# Mutating an antibody Fv against a Pseudomonas DUF3081 protein

The antibody covered a surface of strands and loops, rich in aromatic side chains and dotted with charges, on a DUF3081 domain-containing protein from Pseudomonas. All structures and binding outcomes here came from computation rather than experiment.

Target sequence: MASLKLYTYWGKWMTFDFTDRQLLSLKRHIDSDGDSTIQIGGYAFRCIQGHLYFSNGGIPGKYYFDTPLSEIMTLIDQALAAKA

Starting antibody: VH: QVQLQQSDAELVKPGASVKISCKASGYTLYSLIIHWAKQKPEQGLEWIGYISLDKGTTKYNEKFKGKATLTADKSSSTAYMQLNSLTSEDSAVYFCKRLLAVHWGQGTTLTVSS VL: DIQMTQSPASLSVSVGETVTITCRASENIDYQLAWYQQKQGKSPQLLVYAASQLNDGVPSRFSGSGSGTQYSLKINSLQSEDFGSYYCQHADLFSATFGGGTRLEIK

Modelled complex:
């Protein structure tokens, strides 16, 4: 398990405790330039115009992270490296 | 936290142009997408559009296309809104803001009078 | 673009009363709705995000509810500091339509 901490558009940090497989899946999805939805750890994620959207996080509806995709990619790499 | 500081009030004549600034300051690990809103006296808020300070990408409310032009200076973390061909209908307080935020600018009052 | 219809436009009430303000969206906005309070001469302040989530520091007498196209802000046991204007907003990353506002005045 590694922690991915992302900043929501309503001004709060959310922490996702994902396995290495889950983090790599999210990274691959972001890299693929696809706009489809991926399911990871009970969350639905989608990339729209340089931002990551999520749903099923205990808050009804669909929301985005204010953390941009390039920074999210850096944070994923850092979380994976911290285990090595 | 990010703070948004807007330029001072403007008094201008009809037909002129004005450029309102919104400077972002403070710590940020996030995209600065700055939205602009108009509020005429005793009236509600109208969304004008947004600009990404990071990428320069813009989107406008159709009502404000041709009236407003959004630009950014990435090096100074400043967004700008130019309003053209001013009339009395443009007299309002203009706010910059992040989408859902405690991070509103303080507002810039524009008065258009002959 | 999504249209937001807010009601009532104004309301005159006394301290201690309960108030409900409503917003209707022209199409399903899937909880992407915020509520703001604005004092005269000041910038709006966020009360509620995601339709029902109370922003930090906002008193528990405020609550948001709704789904689909219909949303409400409720203020229980009004205090003197609650008078002012209230706005709903469809809050999407690339579009931010406001309701027409509700002016809440002391009777």
């Amino acid at each position: 398990m590694a922690s991915l901490k992302l900043y929501t558009y309503w001004g709060k940090w959310m922490t996702f405790d994902f396995t290495d497989r889950q983090l790599l899946s999210l990274k691959r999805h972001i890299d693929s330039d696809g706009d489809s939805t991926i399911q990871i750890g009970g969350y639905a994620f989608r990339c729209i115009q340089g931002h990551l959207y999520f749903s099923n996080g205990g808050i009804p509806g669909k929301y985005y992270f204010d953390t941009p995709l390039s920074e999210i990619m850096t944070l994923i790499d850092q979380a994976l490296a911290a285990k090595a | 936290q990010v703070q948004l500081q807007q330029s001072d009030a403007e008094l201008v004549k009809p037909g002129a142009s004005v450029k309102i600034s919104c400077k972002a300051s403070g710590y940020t690990l996030y995209s600065l997408i700055i939205h602009w809103a108009k509020q005429k006296p005793e009236q509600g808020l109208e969304w004008i559009g947004y600009i990404s300070l990071d990428k320069g990408t813009t989107k406008y409310n159709e009502k404000f296309k041709g009236k407003a032009t959004l630009t950014a200076d990435k090096s100074s973390s400043t967004a700008y809104m130019q309003l053209n061909s001013l009339t009395s209908e443009d007299s309002a307080v203009y706010f910059c803001k992040r989408l859902l935020a405690v991070h509103w600018g303080q507002g810039t009052t524009l008065t258009v009078s002959s | 673009d999504i249209q937001m219809t807010q009601s009532p436009a104004s309301l005159s009430v006394s301290v201690g009363e309960t108030v409900t303000i409503t917003c209707r969206a022209s199409e399903n906005i899937d909880y992407q709705l915020a509520w703001y309070q604005q004092k005269q001469g000041k910038s709006p302040q966020l009360l509620v995000y995601a339709a029902s989530q109370l922003n930090d520091g906002v008193p528990s007498r405020f609550s948001g509810s709704g789904s689909g196209t219909q949303y409400s802000l409720k203020i229980n046991s009004l205090q003197s500091e609650d008078f002012g204007s209230y706005y709903c907003q469809h809050a999407d990353l690339f579009s931010a339509t406001f309701g027409g506002g509700t002016r809440l005045e002391i009777k």

Numbering runs sequentially along each chain. Antibody residues are labelled heavy or light, and all others belong to the target. Each design was built on, and compared with, the best one so far, called the template.

## 1. Heavy L99I, light D56S and light F94Y

Heavy L99 rested on target Y64, light D56 formed a salt bridge with K12, and light F94 touched Q49. Here the mutations sharply lowered predicted binding, and none was kept. No reliable pose emerged, so the loss could not be traced to one site.

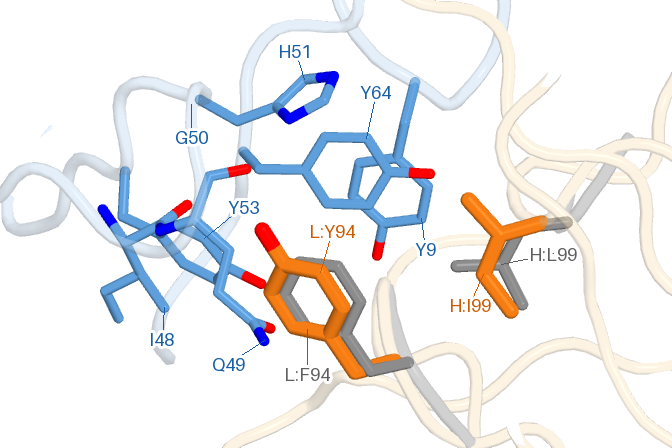
Light F94Y and heavy L99I with target Q49, H51 and Y64, showing old side chains in gray, new ones in orange and target residues in blue. Here and below, any dashes link polar atoms that lie close in one sampled model; the discussion ignores those that don't recur across predictions.

## 2. Heavy L29Y, L99G and L100D

Heavy L29 grazed target W13 and E71, while heavy L99 and L100 lay against Y64 and Y9, respectively. The modelled interaction benefited, and this design became the template.

Heavy Y29 packed on E71, and the backbone of heavy G99 hydrogen-bonded to Y64. Heavy D100 met Y7 and Y9, despite the nearby negative charge of D66. Heavy S31 traded P68 for a hydrogen bond to D66, and heavy A101 reached Y9. Smaller side chains may have let CDR-H3 settle closer, although no mutation was tested alone.

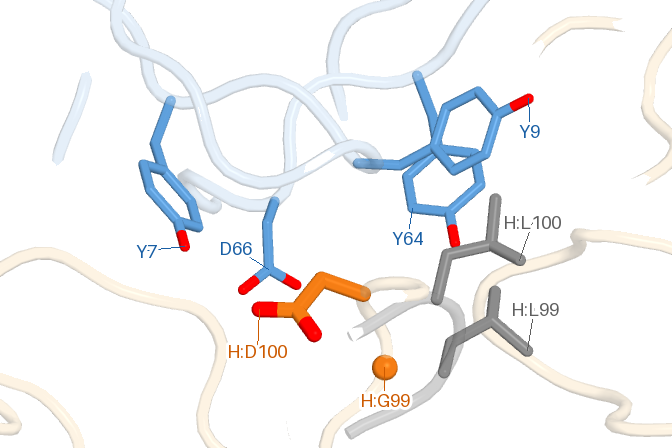
Heavy L100D and L99G with target Y7, Y9, Y64 and D66.

## 3. Heavy Y30R

Heavy Y30, in CDR-H1, lay against target Y7 and W13. The prediction for arginine was reduced binding, so the template stood. Heavy R30 formed a salt bridge with E71, but heavy S31 lost a backbone hydrogen bond with D66. The charge pair apparently did not repay the loss of that bond and the aromatic packing.

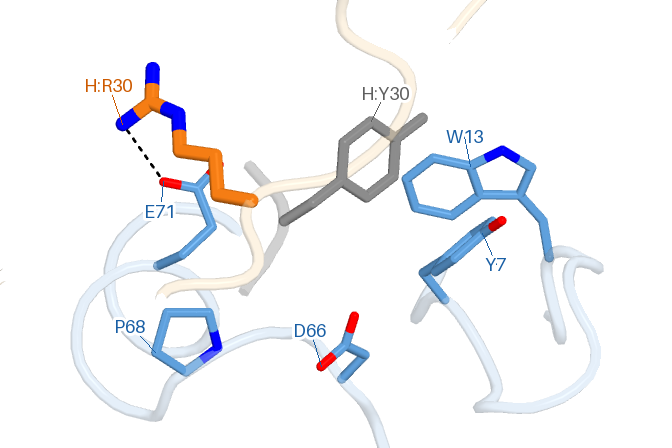
Heavy Y30R with target Y7, W13 and E71.

## 4. Heavy Y30R, light Y31Q and light A50G

Heavy Y30R was now combined with mutations at light Y31, which touched target P60 and G61, and light A50, which touched Y63 and bonded to Y9 through its backbone. This combination helped predicted binding and was carried forward.

Heavy R30 had no stable partner, and light G50 kept only the backbone bond. Light Q31 packed on I59 and K62, light D30 gained I59, and light Q32 moved its hydrogen bond from the K62 backbone to that of G61. Since heavy Y30R alone had been unfavorable, the gain probably depended on the light mutations refitting CDR-L1 against this loop.

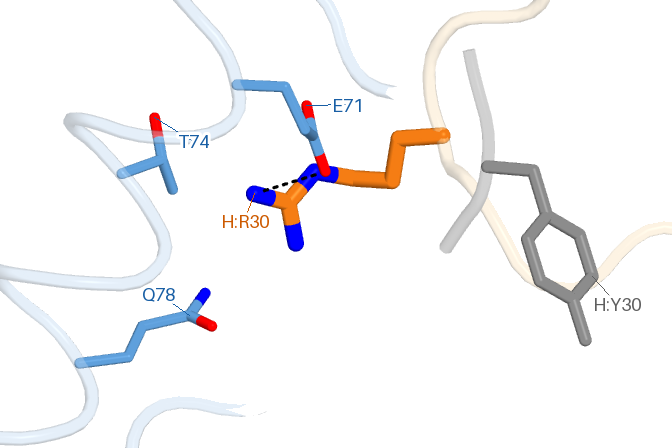
Heavy Y30R with target E71, T74 and Q78.

## 5. Heavy Y29W, K55L and D100Y

Heavy Y29 packed on target W13, and heavy K55 brushed S70. Heavy D100 touched Y9 and D66, with a backbone hydrogen bond to the latter. The variant's predicted affinity appeared far lower than the template's, and it was dropped. Its placement was uncertain. Two enlarged side chains may have crowded the interface, but their effects were not separated.

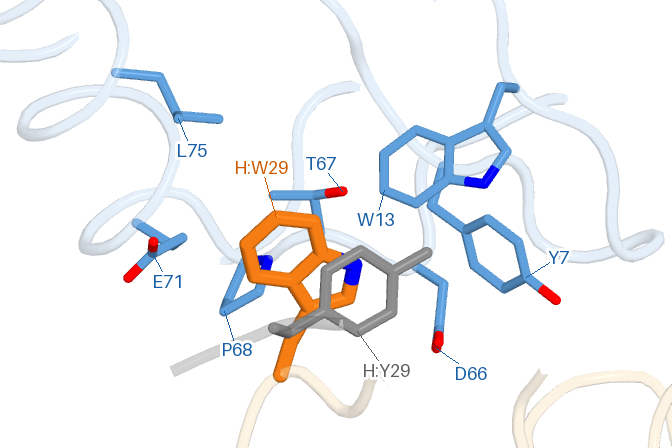
Heavy Y29W with target Y7, W13 and E71.

## 6. Light D30L and Y49W

Light D30 touched target I59, and the framework residue light Y49 lay against Y9, W10 and Y63. Here predicted binding fell steeply, and neither mutation was kept.

Both new side chains retained the old partners, and light A91 gained a backbone bond to Y64. However, light L46 lost W10, and heavy D100 no longer packed on D66. The larger indole may have displaced its neighbors, though these modest shifts hardly explained so large a fall.

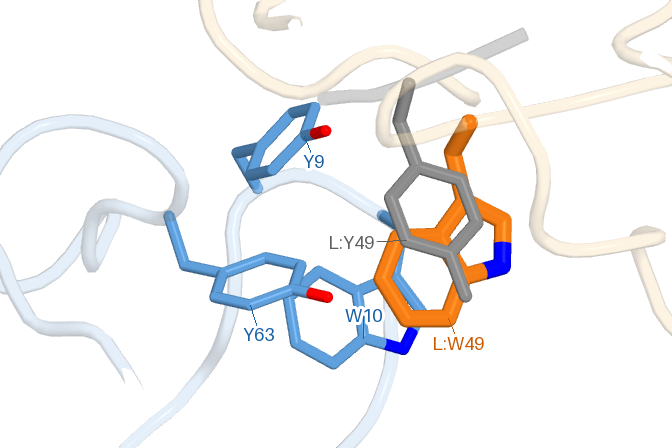
Light Y49W with target Y9, W10 and Y63.

## 7. Light Q31I

Light Q31, in CDR-L1, packed on target I59 and K62. The computed interaction suffered badly with isoleucine, leaving the template in place. Light I31 only skimmed K62 and Y63, while light D30 lost I59 and light Y49 lost Y63. A side chain that branches near the backbone probably lacked the reach of glutamine or the original tyrosine.

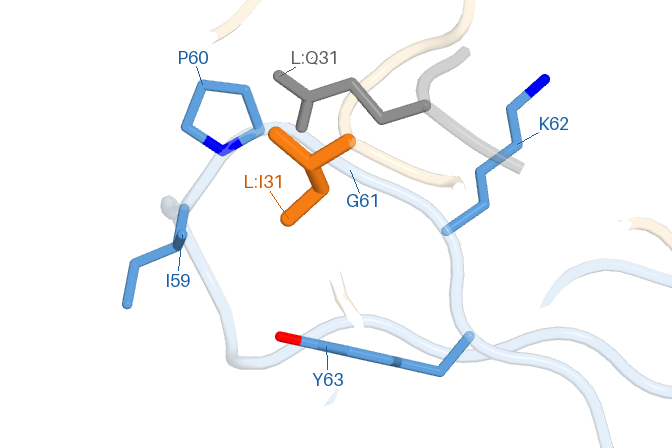
Light Q31I with target I59, K62 and Y63.

## 8. Light F94Y

Light F94, in CDR-L3, packed on target G50, H51 and P68 and made a backbone hydrogen bond to H51. The prediction was greatly reduced binding, and phenylalanine was retained. The variant could not be placed reliably. Its only addition was a hydroxyl, which may have lacked room or a polar partner, and which could also account for the outcome of design 1.

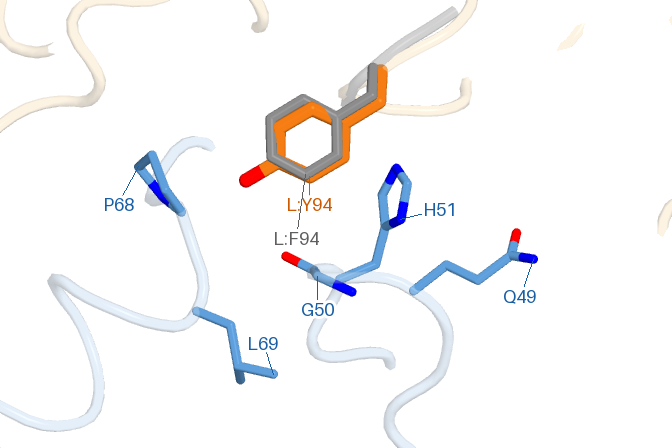
Light F94Y with target G50, H51 and P68.

## 9. Heavy H103W

Heavy H103, at the end of CDR-H3, made only marginal contact with target Y7. Tryptophan severely hurt predicted binding and was discarded. With no dependable pose, contacts offered no explanation, although the larger ring might have disturbed the base of the loop.

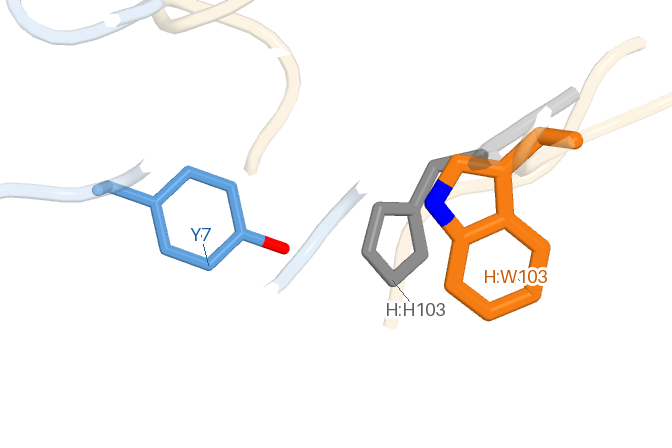
Heavy H103W with target Y7.

## 10. Heavy D100R

Heavy D100 packed on target Y9 and D66 and bonded to D66 through its backbone, which held two negative charges close together. Predicted affinity appeared far lower with arginine, so aspartate stayed. No convincing complex was obtained, even though the charges were now complementary. Size may have mattered more than charge, since leucine and aspartate had been accommodated, whereas the designs with tyrosine or arginine had no clear pose.

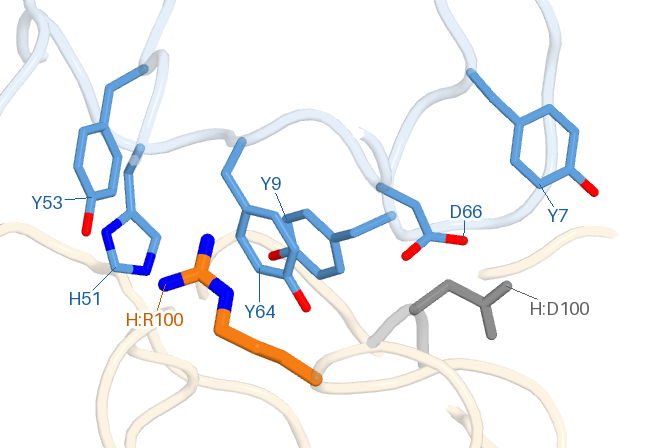
Heavy D100R with target Y7, Y9 and D66.

## 11. Heavy Y29S, heavy R30D and light D92T

Heavy Y29 rested on target W13, heavy R30 had no consistent partner, and light D92 hydrogen-bonded to H51 and Y53. Here the mutations lowered predicted binding and were not adopted.

Heavy D30 gained a hydrogen bond to T67, but heavy S29 only grazed Y7 and W13, and light T92 barely reached Y53 and Y64. The lost ring packing and CDR-L3 hydrogen bonds probably outweighed the new bond.

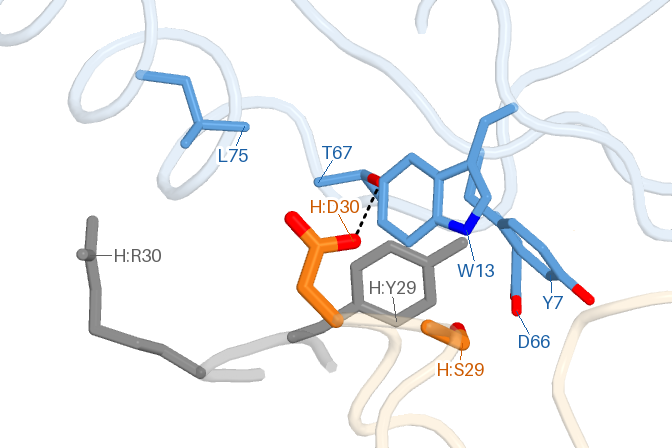
Heavy R30D and Y29S with target Y7, W13 and T67.

## 12. Heavy Y29L, heavy S31T and light L33R

Heavy Y29 packed on target W13, while heavy S31 and light L33 lightly touched P68 and Y9, respectively. The modelled interaction suffered heavily, and the template was unchanged. No trustworthy pose was found. Leucine had been tolerated at heavy 29 in the starting antibody, so suspicion fell more on the others, particularly a charge at light 33, a position usually buried in antibodies.

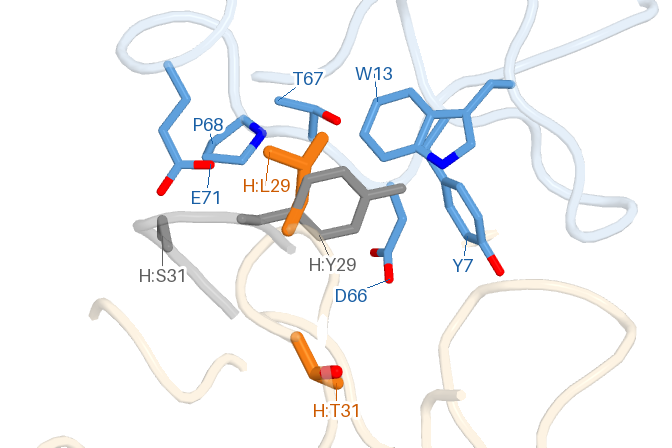
Heavy Y29L and S31T with target W13, D66 and P68.

## 13. Light D92E

Light D92 packed on target H51 and hydrogen-bonded to both H51 and Y53. The prediction for glutamate was enhanced binding, and it entered the template.

Light E92 kept only the bond to Y53. Elsewhere, heavy Y29 gained a hydrogen bond to D66 and packing on D66 and T67, while heavy D100 stopped packing on D66. The extra methylene may have preserved the link to Y53 while letting the heavy chain seat better.

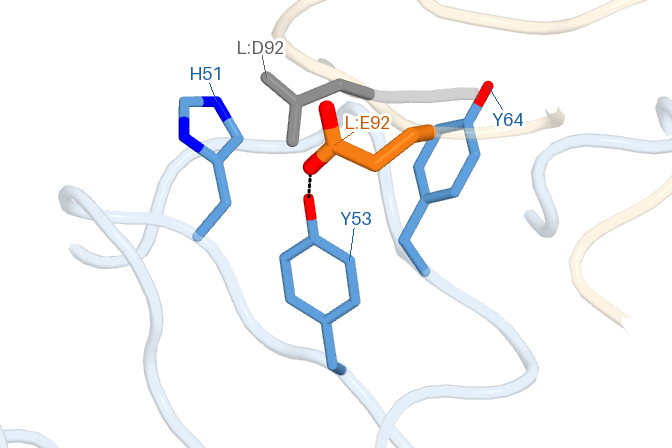
Light D92E with target H51, Y53 and Y64.

## 14. Heavy T28K, light Y49V and light L93T

Heavy T28 skimmed target Y7 and W13. Light Y49 packed on Y9, W10 and Y63 and hydrogen-bonded to W10. Light L93 touched H51, Y64 and D66, with a backbone bond to Y53. These mutations greatly hurt predicted binding and were set aside. The pose was unresolved, but shrinking two well-connected light side chains plausibly removed much of the packing.

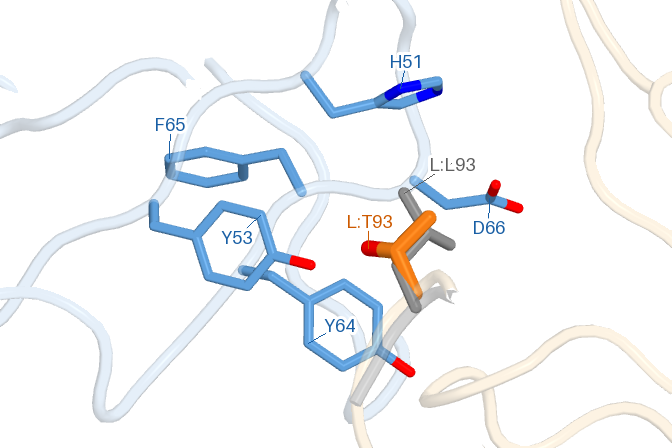
Light L93T with target H51, Y53, Y64 and D66.

## 15. Light Y49N, D56Q and F94Y

Light Y49 lay against target Y9, W10 and Y63, and light D56 formed a salt bridge with K12. In this template, light F94 touched I48, Q49, H51 and Y53. Predicted affinity appeared far below the template's, and nothing was retained. No credible pose emerged. Light F94Y had been highly unfavorable alone, so the cost of removing the light 49 ring or the light 56 charge remained unknown.

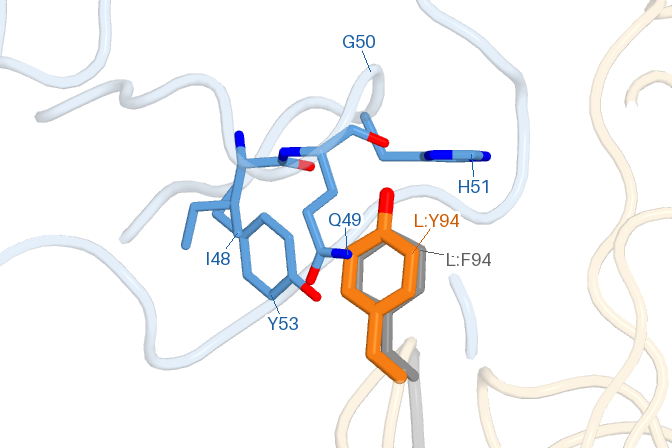
Light F94Y with target I48, Q49, H51 and Y53.

## 16. Heavy L53I and light E92D

Heavy L53, in CDR-H2, had no lasting target contact, and light E92 hydrogen-bonded to target Y53. Here the pair lowered predicted binding and was rejected.

Heavy I53 also lacked a partner, and light D92 still bonded to Y53. Heavy R98 gained a salt bridge with D66, but heavy Y29 and G99 lost hydrogen bonds to it, and heavy L32 lost P68. This agreed with design 13 in suggesting that side-chain length at light 92 influenced the heavy chain's fit.

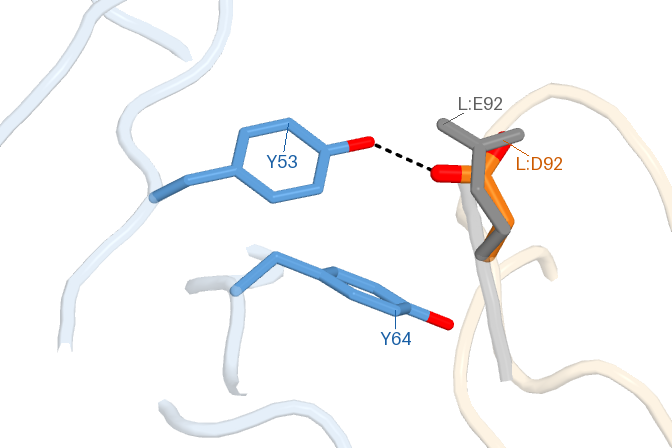
Light E92D with target Y53 and Y64.

## 17. Heavy S52D and light L93Y

Heavy S52 had no regular contact with the target. Light L93 packed on target H51, Y64 and D66 and bonded to Y53 through its backbone. The modelled interaction benefited, and both mutations were kept.

Heavy D52 remained without a partner, and light Y93 kept all of leucine's contacts. Heavy Y29 left Y7 and D66, gaining W13, L75 and a backbone bond to T67. The light 93 ring may have fitted better against H51 and Y64, but an indirect effect of heavy S52D could not be excluded.

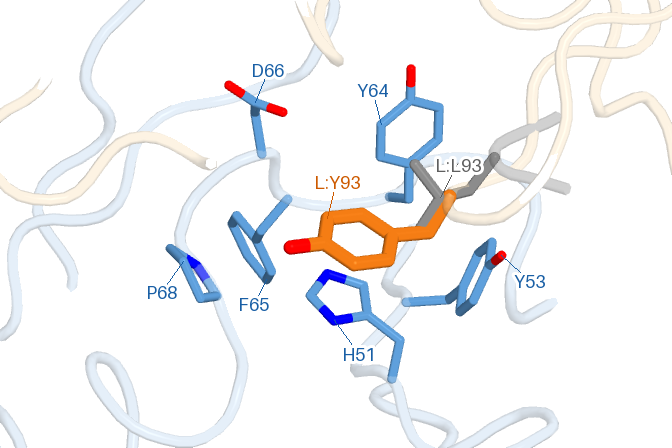
Light L93Y with target H51, Y53, Y64 and D66.

## What the predictions favored at this target

Design 17 was the best overall, with a confidently modelled interface and far better predicted binding than the starting antibody. It carried heavy L29Y, Y30R, S52D, L99G and L100D, and light Y31Q, A50G, D92E and L93Y.

Final antibody: VH: QVQLQQSDAELVKPGASVKISCKASGYTYRSLIIHWAKQKPEQGLEWIGYIDLDKGTTKYNEKFKGKATLTADKSSSTAYMQLNSLTSEDSAVYFCKRGDAVHWGQGTTLTVSS VL: DIQMTQSPASLSVSVGETVTITCRASENIDQQLAWYQQKQGKSPQLLVYGASQLNDGVPSRFSGSGSGTQYSLKINSLQSEDFGSYYCQHAEYFSATFGGGTRLEIK

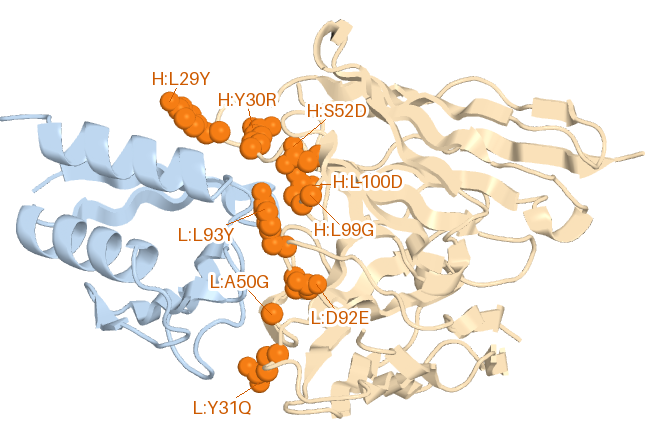
The final complex, with the target in pale blue, the antibody in pale orange and side chains that differ from the start as orange spheres.

On the heavy chain, the predictions favored tyrosine at 29, against target W13, E71 and L75, and serine at 31, hydrogen-bonded to D66. Heavy R30 ultimately packed on Y7 and W13, although it was unfavorable when introduced alone. Compact residues at heavy 99 to 101 suited the surface formed by Y7, Y9, Y64 and D66, where their backbones made hydrogen bonds.

On the light chain, they favored tyrosine at 49 against Y9, W10 and Y63, and aromatic rings at 93 and 94, near H51. Glutamine at light 31 suited I59 and K62, and glutamate at light 92 suited Y53. Aspartates at light 30 and 56 paired with R46 and K12, though neither was tested alone.

The clearest changes to avoid were light Q31I, light F94Y, heavy D100R and heavy H103W, each a large predicted loss by itself. Overall, the models favored close fit and backbone hydrogen bonding, and a new salt bridge did not make up for losing them.